Mutating a minibinder against geranylgeranylglyceryl phosphate synthase

Target sequence: MRGRVKNYILEKIREHGAIHMTLIDPEKTTPEVAARIAREVAEAGTSAIMVGGSIGVSEAMTDEVVLAIKRSTEVPVILFPGSPTALSRHADAVWFLSVLNSQNPYFITGAQMQGAPIVKRYGLEVLPLGYIIVGEGGAVSIVSYTRPLPFAKPEVVAAYALAAEYMGFQFVYLEGGSGGEPVPPKIVKMVKGVTTLPLIVGGGIRSPEVAKELAKAGADIIVTGTIVEESENIRETIGRIVRATREGALERSRE

Starting binder: SSELQEEFKELWEEVFDKAFSDDEDGPEIQAELQGIFFALMPAQAKGDDEDEVLEEVIKELKKLL

In silico complex, binder last:
């Protein structure tokens, strides 16, 4: 059943206009807490659980968390981005990404070449993801030797996304870089206008209002994760973000 | 901060060069750098505070020198 997770994602986007995914850091949780969080966010409307996180995460730690999540909910579990040392064969899929605007080919195909045989051996569904760093950059741009694309030139960002589509990538992720701020809606809008690929935005999305604005601009998938440590409000907080995401996409379709 | 980013950049480049040199520790250092690279994307996607993340990474990188 190749493409099962991809087809599920596309169907959920079609059904809701835009969808939400929750990111869980396996190092900053326990299997028991992760299972509870996963169940609550899934019931609140998150469409998939992403797993990935802090320095020092092992495959064993990732396995325990992934298995606990899968026992507690039916939504797919997707590794993000899944290093060779922290992959889990128990996940449903992996975000297999390349940093498209990197100046060092190790971060475009080199690390990917090292990880691909493991992904194949584990039988993980591969979600090919074009990762584009925009704005002023930050830690991710430094480690990947990336010159971020300027916010003032949204057409260059859109050209990268279109090239990713032509090269066979199946998703695009826009990274705003520094300071916990999301990618500006004008960048999202320009990219959405030129590519047919599902568009993912994450980082700095801490309110329903921001999620709605980004979905209205063109984001198909909104990713949040900083709420993982605040258990007593998770269902309400995520539910508001999920509803705002869907409302933003609905408003976009009426324009 | 720009100061913390500049310290991090200089340190990363030094460790990266060591990882791909003839140093007998190169392969182990490569694995650690991959771990850091793949950890930063989820941290960014979650909206973690960049200065706190950079301070943690800098400590880890210094261990590799």

The starting design was a 65-residue minibinder of three helices. Helix 1 lay against target I142, V143 and Y145. Helix 2 ran from target Y106 and F107, past F80 and P81, to D25 and T226, while helix 3 touched target A139 and I55. All structures and outcomes here were computed, and none was measured in an experiment. Each trial mutated the best binder so far, called the parent, and was compared with it.

Trial 1 scored F16V+E50A. Predicted verdict: a large loss. Binder F16, in helix 1, had rested on target F107 and Y145, and E50, in helix 3, had hydrogen-bonded to the backbone of target A139. The variant could not be placed reliably. Lost aromatic surface or the lost bond could have been responsible.

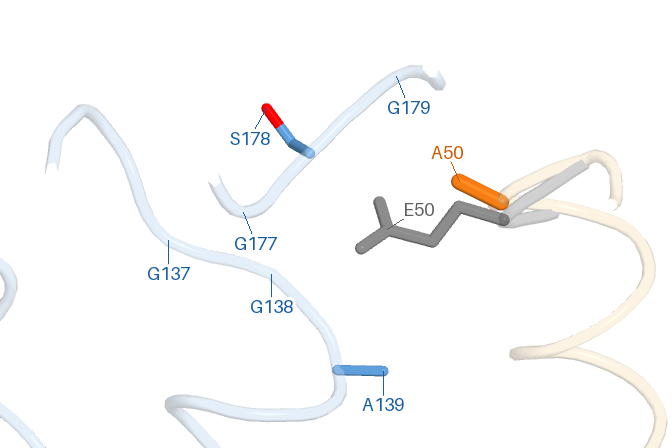
E50A, laid onto the parent's pose near target A139 and S178, with the old side chain gray, the new one orange and target residues blue. The close-ups each come from a single predicted structure, whose polar contacts are dashed; the text counts only contacts that most of the models share.

Trial 2 changed the binder by M41S+K46A. What followed for predicted binding was severe impairment, with no dependable pose. In helix 2, M41 had nestled among target F80, P81, L97 and Y131, and K46 had formed a salt bridge with target D25. Both replacements were much shorter and may have left gaps.

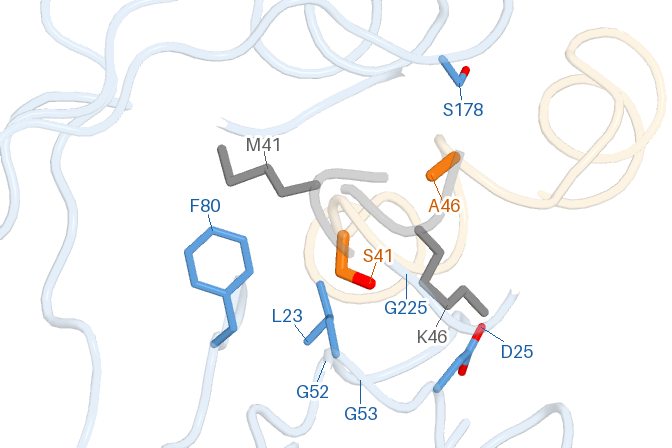
M41S and K46A, with target L23, D25 and F80.

In trial 3, the predicted outcome of A39E+E50Q for engagement of the target was a large loss. Binder A39, in helix 2, had sat against target S54 and I55, and E50 had bonded to the target backbone. The new pose was uncertain. A glutamate at 39 might have been repelled by target D25 and E27, though E50Q could also have contributed.

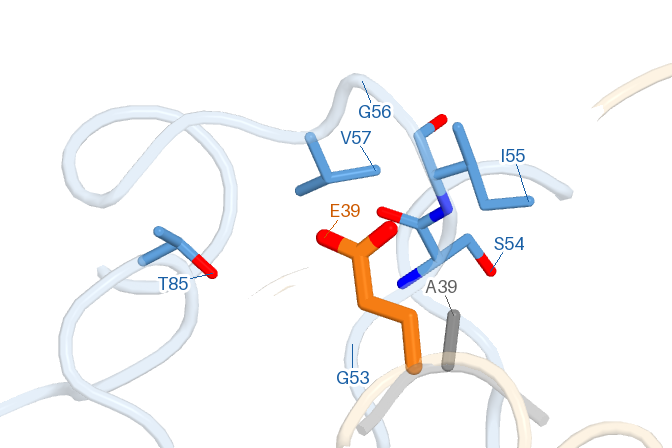
A39E, with target G53, S54 and I55.

Trial 4 tested L40W, and the predicted verdict was neutral. In helix 2, tryptophan kept leucine's contacts with target A139 and V143 and added V140, while binder Q44 lost its packing against target G177. The site apparently had room for a larger hydrophobic group without rewarding it. The parent was kept.

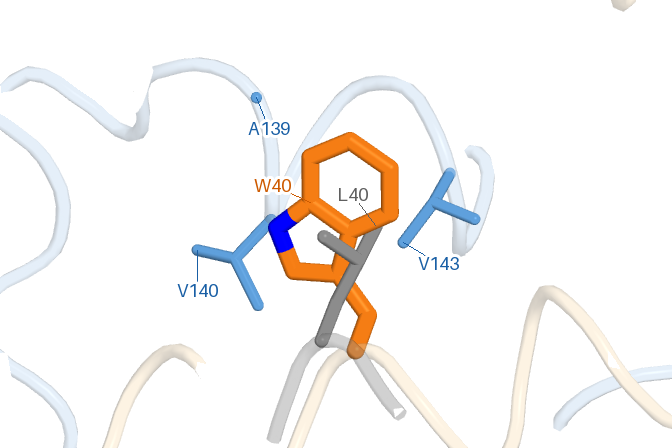
L40W, with target A139, V140 and V143.

Trial 5 introduced W12D+G47S. Modelled binding was heavily impaired, and no trustworthy pose emerged. W12, in helix 1, had covered target V143 and Y145 and hydrogen-bonded to the V143 backbone. G47, in the loop after helix 2, had bonded through its backbone to target R206. Aspartate is a poor match for a hydrophobic patch, and serine may have strained the loop, but the two effects were not separated.

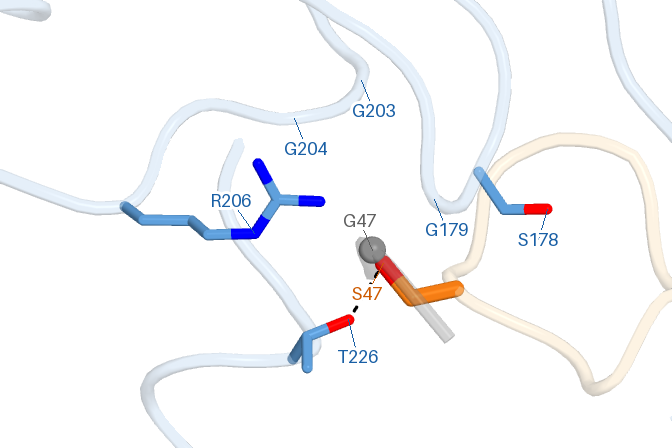
G47S, with target G204, R206 and T226.

In trial 6, the expected outcome of M41Q+V57K was a large loss. Binder M41 had occupied the pocket around target F80 and Y131, and V57, in helix 3, had touched target I55. The complex could not be modelled with confidence. Both mutations put polar groups into hydrophobic contacts, so either could have been at fault.

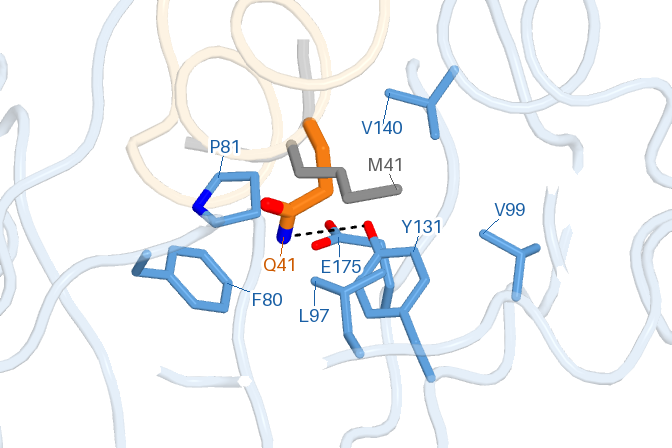
M41Q, with target F80, P81, L97 and Y131.

Trial 7 scored E50H. Predicted verdict: a clear loss. Histidine gave up the hydrogen bond to the target A139 backbone, instead touching target G138, A139 and S178 and bonding to S178. Binder Q44 switched its backbone partner from target G177 to V140, and E13 left target Y145. The new arrangement seemingly did not repay what glutamate had provided.

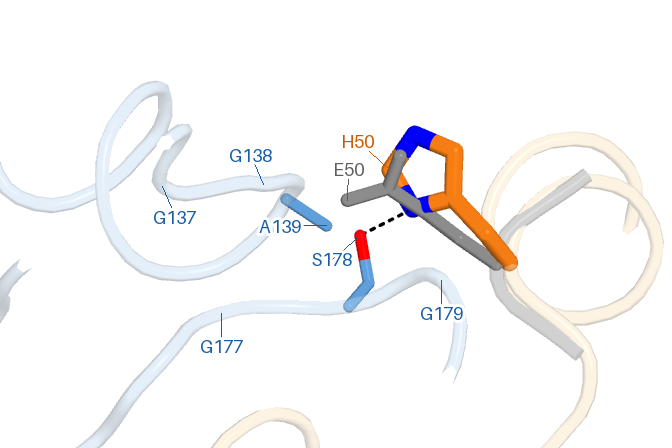
E50H, with target G138, A139 and S178.

Trial 8 changed the binder by V57K alone. Predicted binding fell sharply, leaving no reliable pose. Valine had met target I55, and a long, charged lysine probably suited that contact poorly or disturbed the binder's own packing. This mutation was enough to account for trial 6, leaving the effect of M41Q unknown.

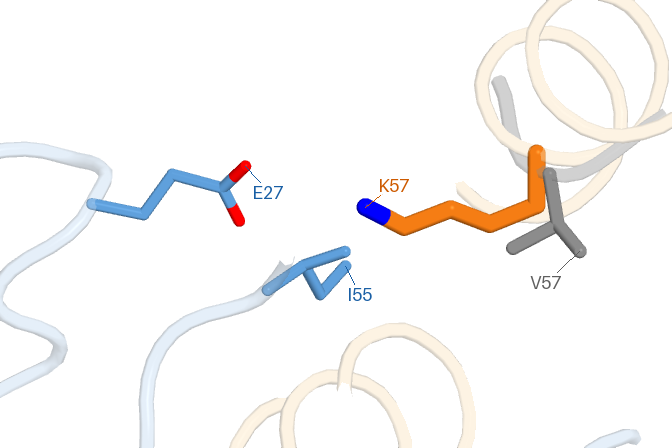
V57K, with target E27 and I55.

In trial 9, the computed outcome of A39V+V57Y was a plain loss. Both new side chains kept their predecessors' partners, target S54 and I55 for V39 and I55 for Y57. Farther away, binder W12 lost its bond to the target V143 backbone and bonded to Y145 instead. Added bulk around I55 may have shifted the binder, but neither mutation could be singled out.

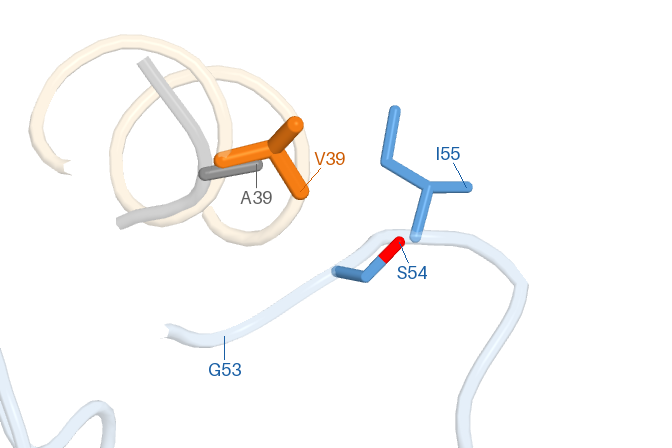
A39V, with target G53, S54 and I55.

Trial 10 tested P42S+K46N, and the predicted verdict was a large gain. In helix 2, P42 had only packed against target G52, G53, F80 and P81, whereas serine hydrogen-bonded to the backbones of G53 and F80. N46 gave up the salt bridge with target D25, but escaped the like charge of target K28 and added hydrogen bonds to T226. Small polar groups plausibly suited these loops, although the credit belonged to the pair. This variant became the parent.

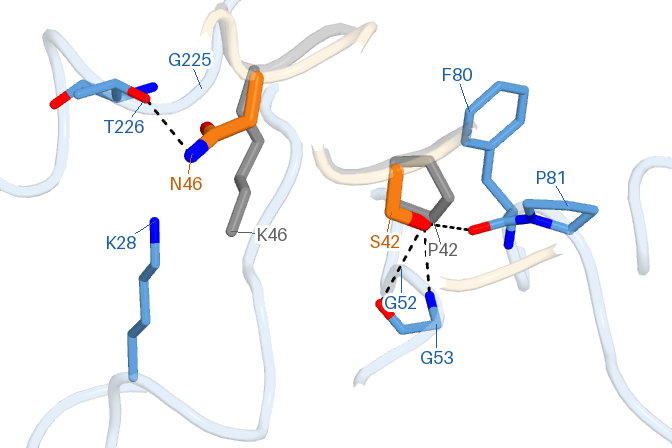
P42S and K46N, with target G53, F80 and T226.

Trial 11 introduced Q34L+E56K, with no net effect on predicted binding. In helix 2, leucine still lay against target P84, Y106 and A111 but could not make glutamine's hydrogen bonds to Y106 and Q114. In helix 3, K56 turned a repulsion with target E27 into a salt bridge, while it and binder V57 lost touch with target I55. Gains and losses may have cancelled, and the parent stayed.

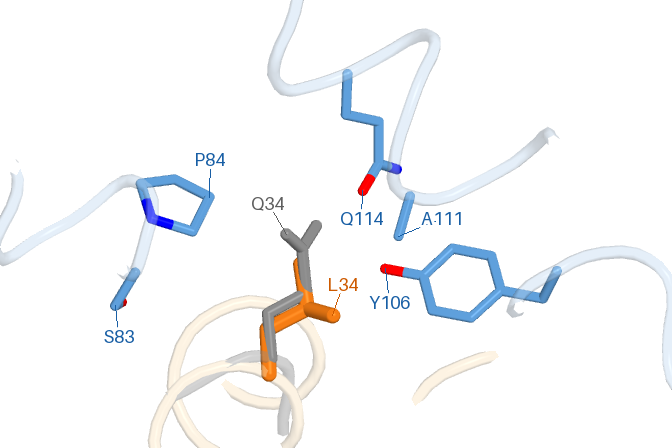
Q34L, with target P84, Y106, A111 and Q114.

In trial 12, the predicted outcome of W12F+E60S was a large loss. Phenylalanine still covered target V143 and Y145 and reached I142, but lacked the indole NH to bond to the V143 backbone. In helix 3, S60 only grazed target I55, which glutamate had leaned on. Binder Q5, E13 and F16 also lost contacts, suggesting a loosened helix 1, though W12F was not tested alone.

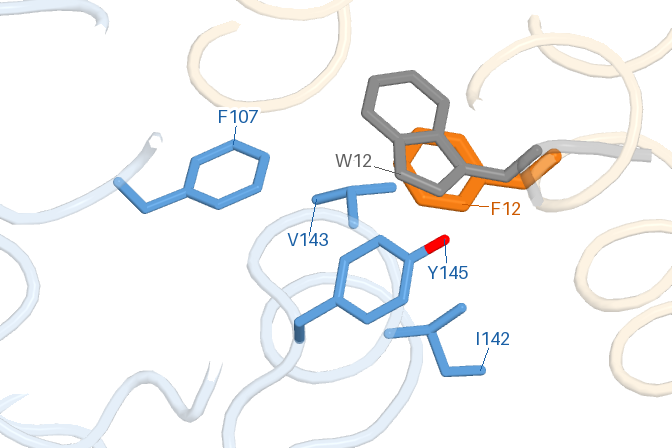
W12F, with target I142, V143 and Y145.

Trial 13 scored F16V alone. Predicted verdict: a large loss. Phenylalanine had spanned target Y106, F107 and Y145, whereas valine scarcely reached Y145. Binder W12 also lost its bond to target V143 and its contact with Y145. The ring at 16 thus appeared to support its neighbour too, and its removal may well explain trial 1.

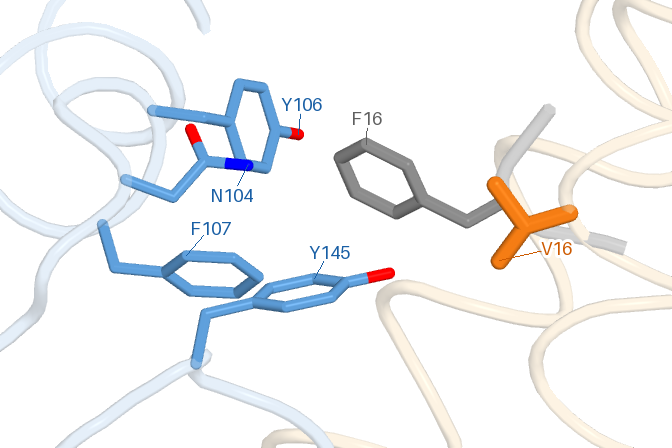
F16V, with target Y106, F107 and Y145.

Trial 14 changed the binder by M41I, and a clear enhancement of predicted binding followed. In this parent, methionine touched target L97, Y131 and V140. Isoleucine gave up L97 but added F80 and P81. Its branched, less flexible side chain probably fitted the hydrophobic pocket better, even though binder S42 and G47 lost their bonds to target F80 and R206. M41I was carried forward.

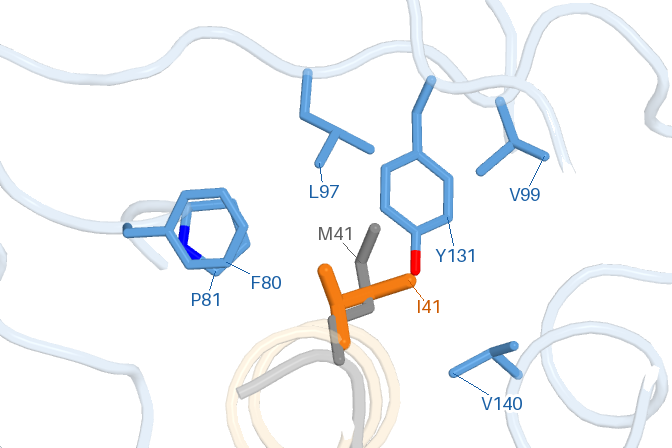
M41I, with target F80, P81, Y131 and V140.

In trial 15, the modelled outcome of A39K+D48E was no real change. K39 kept alanine's contacts with target S54 and I55 and formed salt bridges with D25 and E27. In the loop, E48 paired with target K28 and sat near the like-charged D25, just as aspartate had. The contacts did not explain why the new bridges brought no benefit. Neither mutation was kept.

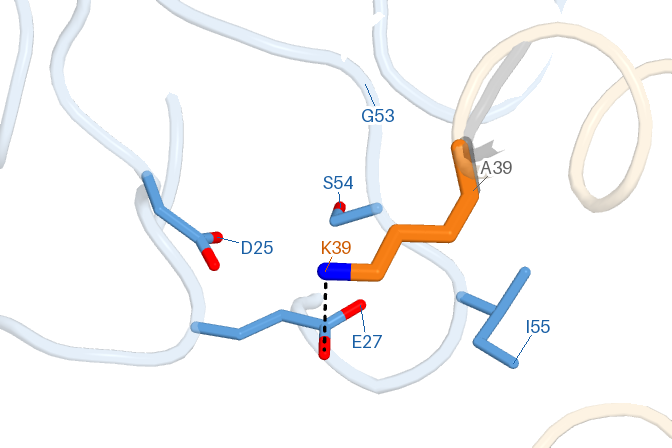
A39K, with target D25, E27, S54 and I55.

Trial 16 tested Q44S+N46R, and the predicted verdict was a clear gain. In helix 2, S44 kept the hydrogen bond to target E175 while giving up glutamine's contacts with V140 and G177. R46 retained the main-chain bonds to target T226, restored the salt bridge with D25 and bonded to the G52 backbone, despite lying near target K28. Arginine's reach and multiple hydrogen-bond donors may have helped, but the mutations were only tested together. Both were kept.

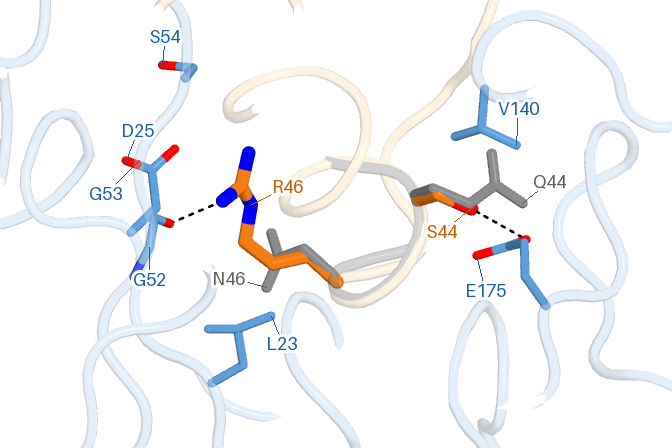
Q44S and N46R, with target D25, G52 and E175.

That variant was the best overall, carrying M41I, P42S, Q44S and K46R relative to the start. Its interface was modelled with confidence, and its predicted binding was far better than the starting design's.

Final binder: SSELQEEFKELWEEVFDKAFSDDEDGPEIQAELQGIFFALISASARGDDEDEVLEEVIKELKKLL

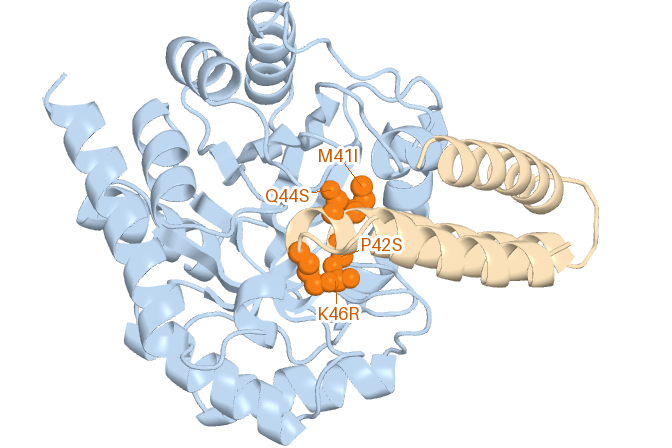
The final complex, with the target pale blue, the binder pale orange and the side chains that differ from the start as orange spheres.

For this target, the predictions favored hydrophobic anchors flanked by well-placed hydrogen bonds. In helix 1, they favored phenylalanine at 16 against target Y106, F107 and Y145 and, less certainly, tryptophan at 12 bonding to the V143 backbone. In helix 2, they favored isoleucine at 41 against target F80, P81, Y131 and V140. On the evidence of paired mutations, they also favored serines at 42 and 44, bonding to the target G52 backbone and E175, and arginine at 46, reaching target D25. In helix 3, glutamate at 50 beside target A139 and valine at 57 against target I55 were worth keeping.

The predictions disfavored shrinking the aromatic anchors, histidine at 50 and lysine at 57. Short or polar replacements at 41 appeared only in losing pairs. Extra bulk at 40 brought no predicted benefit, nor did the variants that added salt bridges from 39 or 56.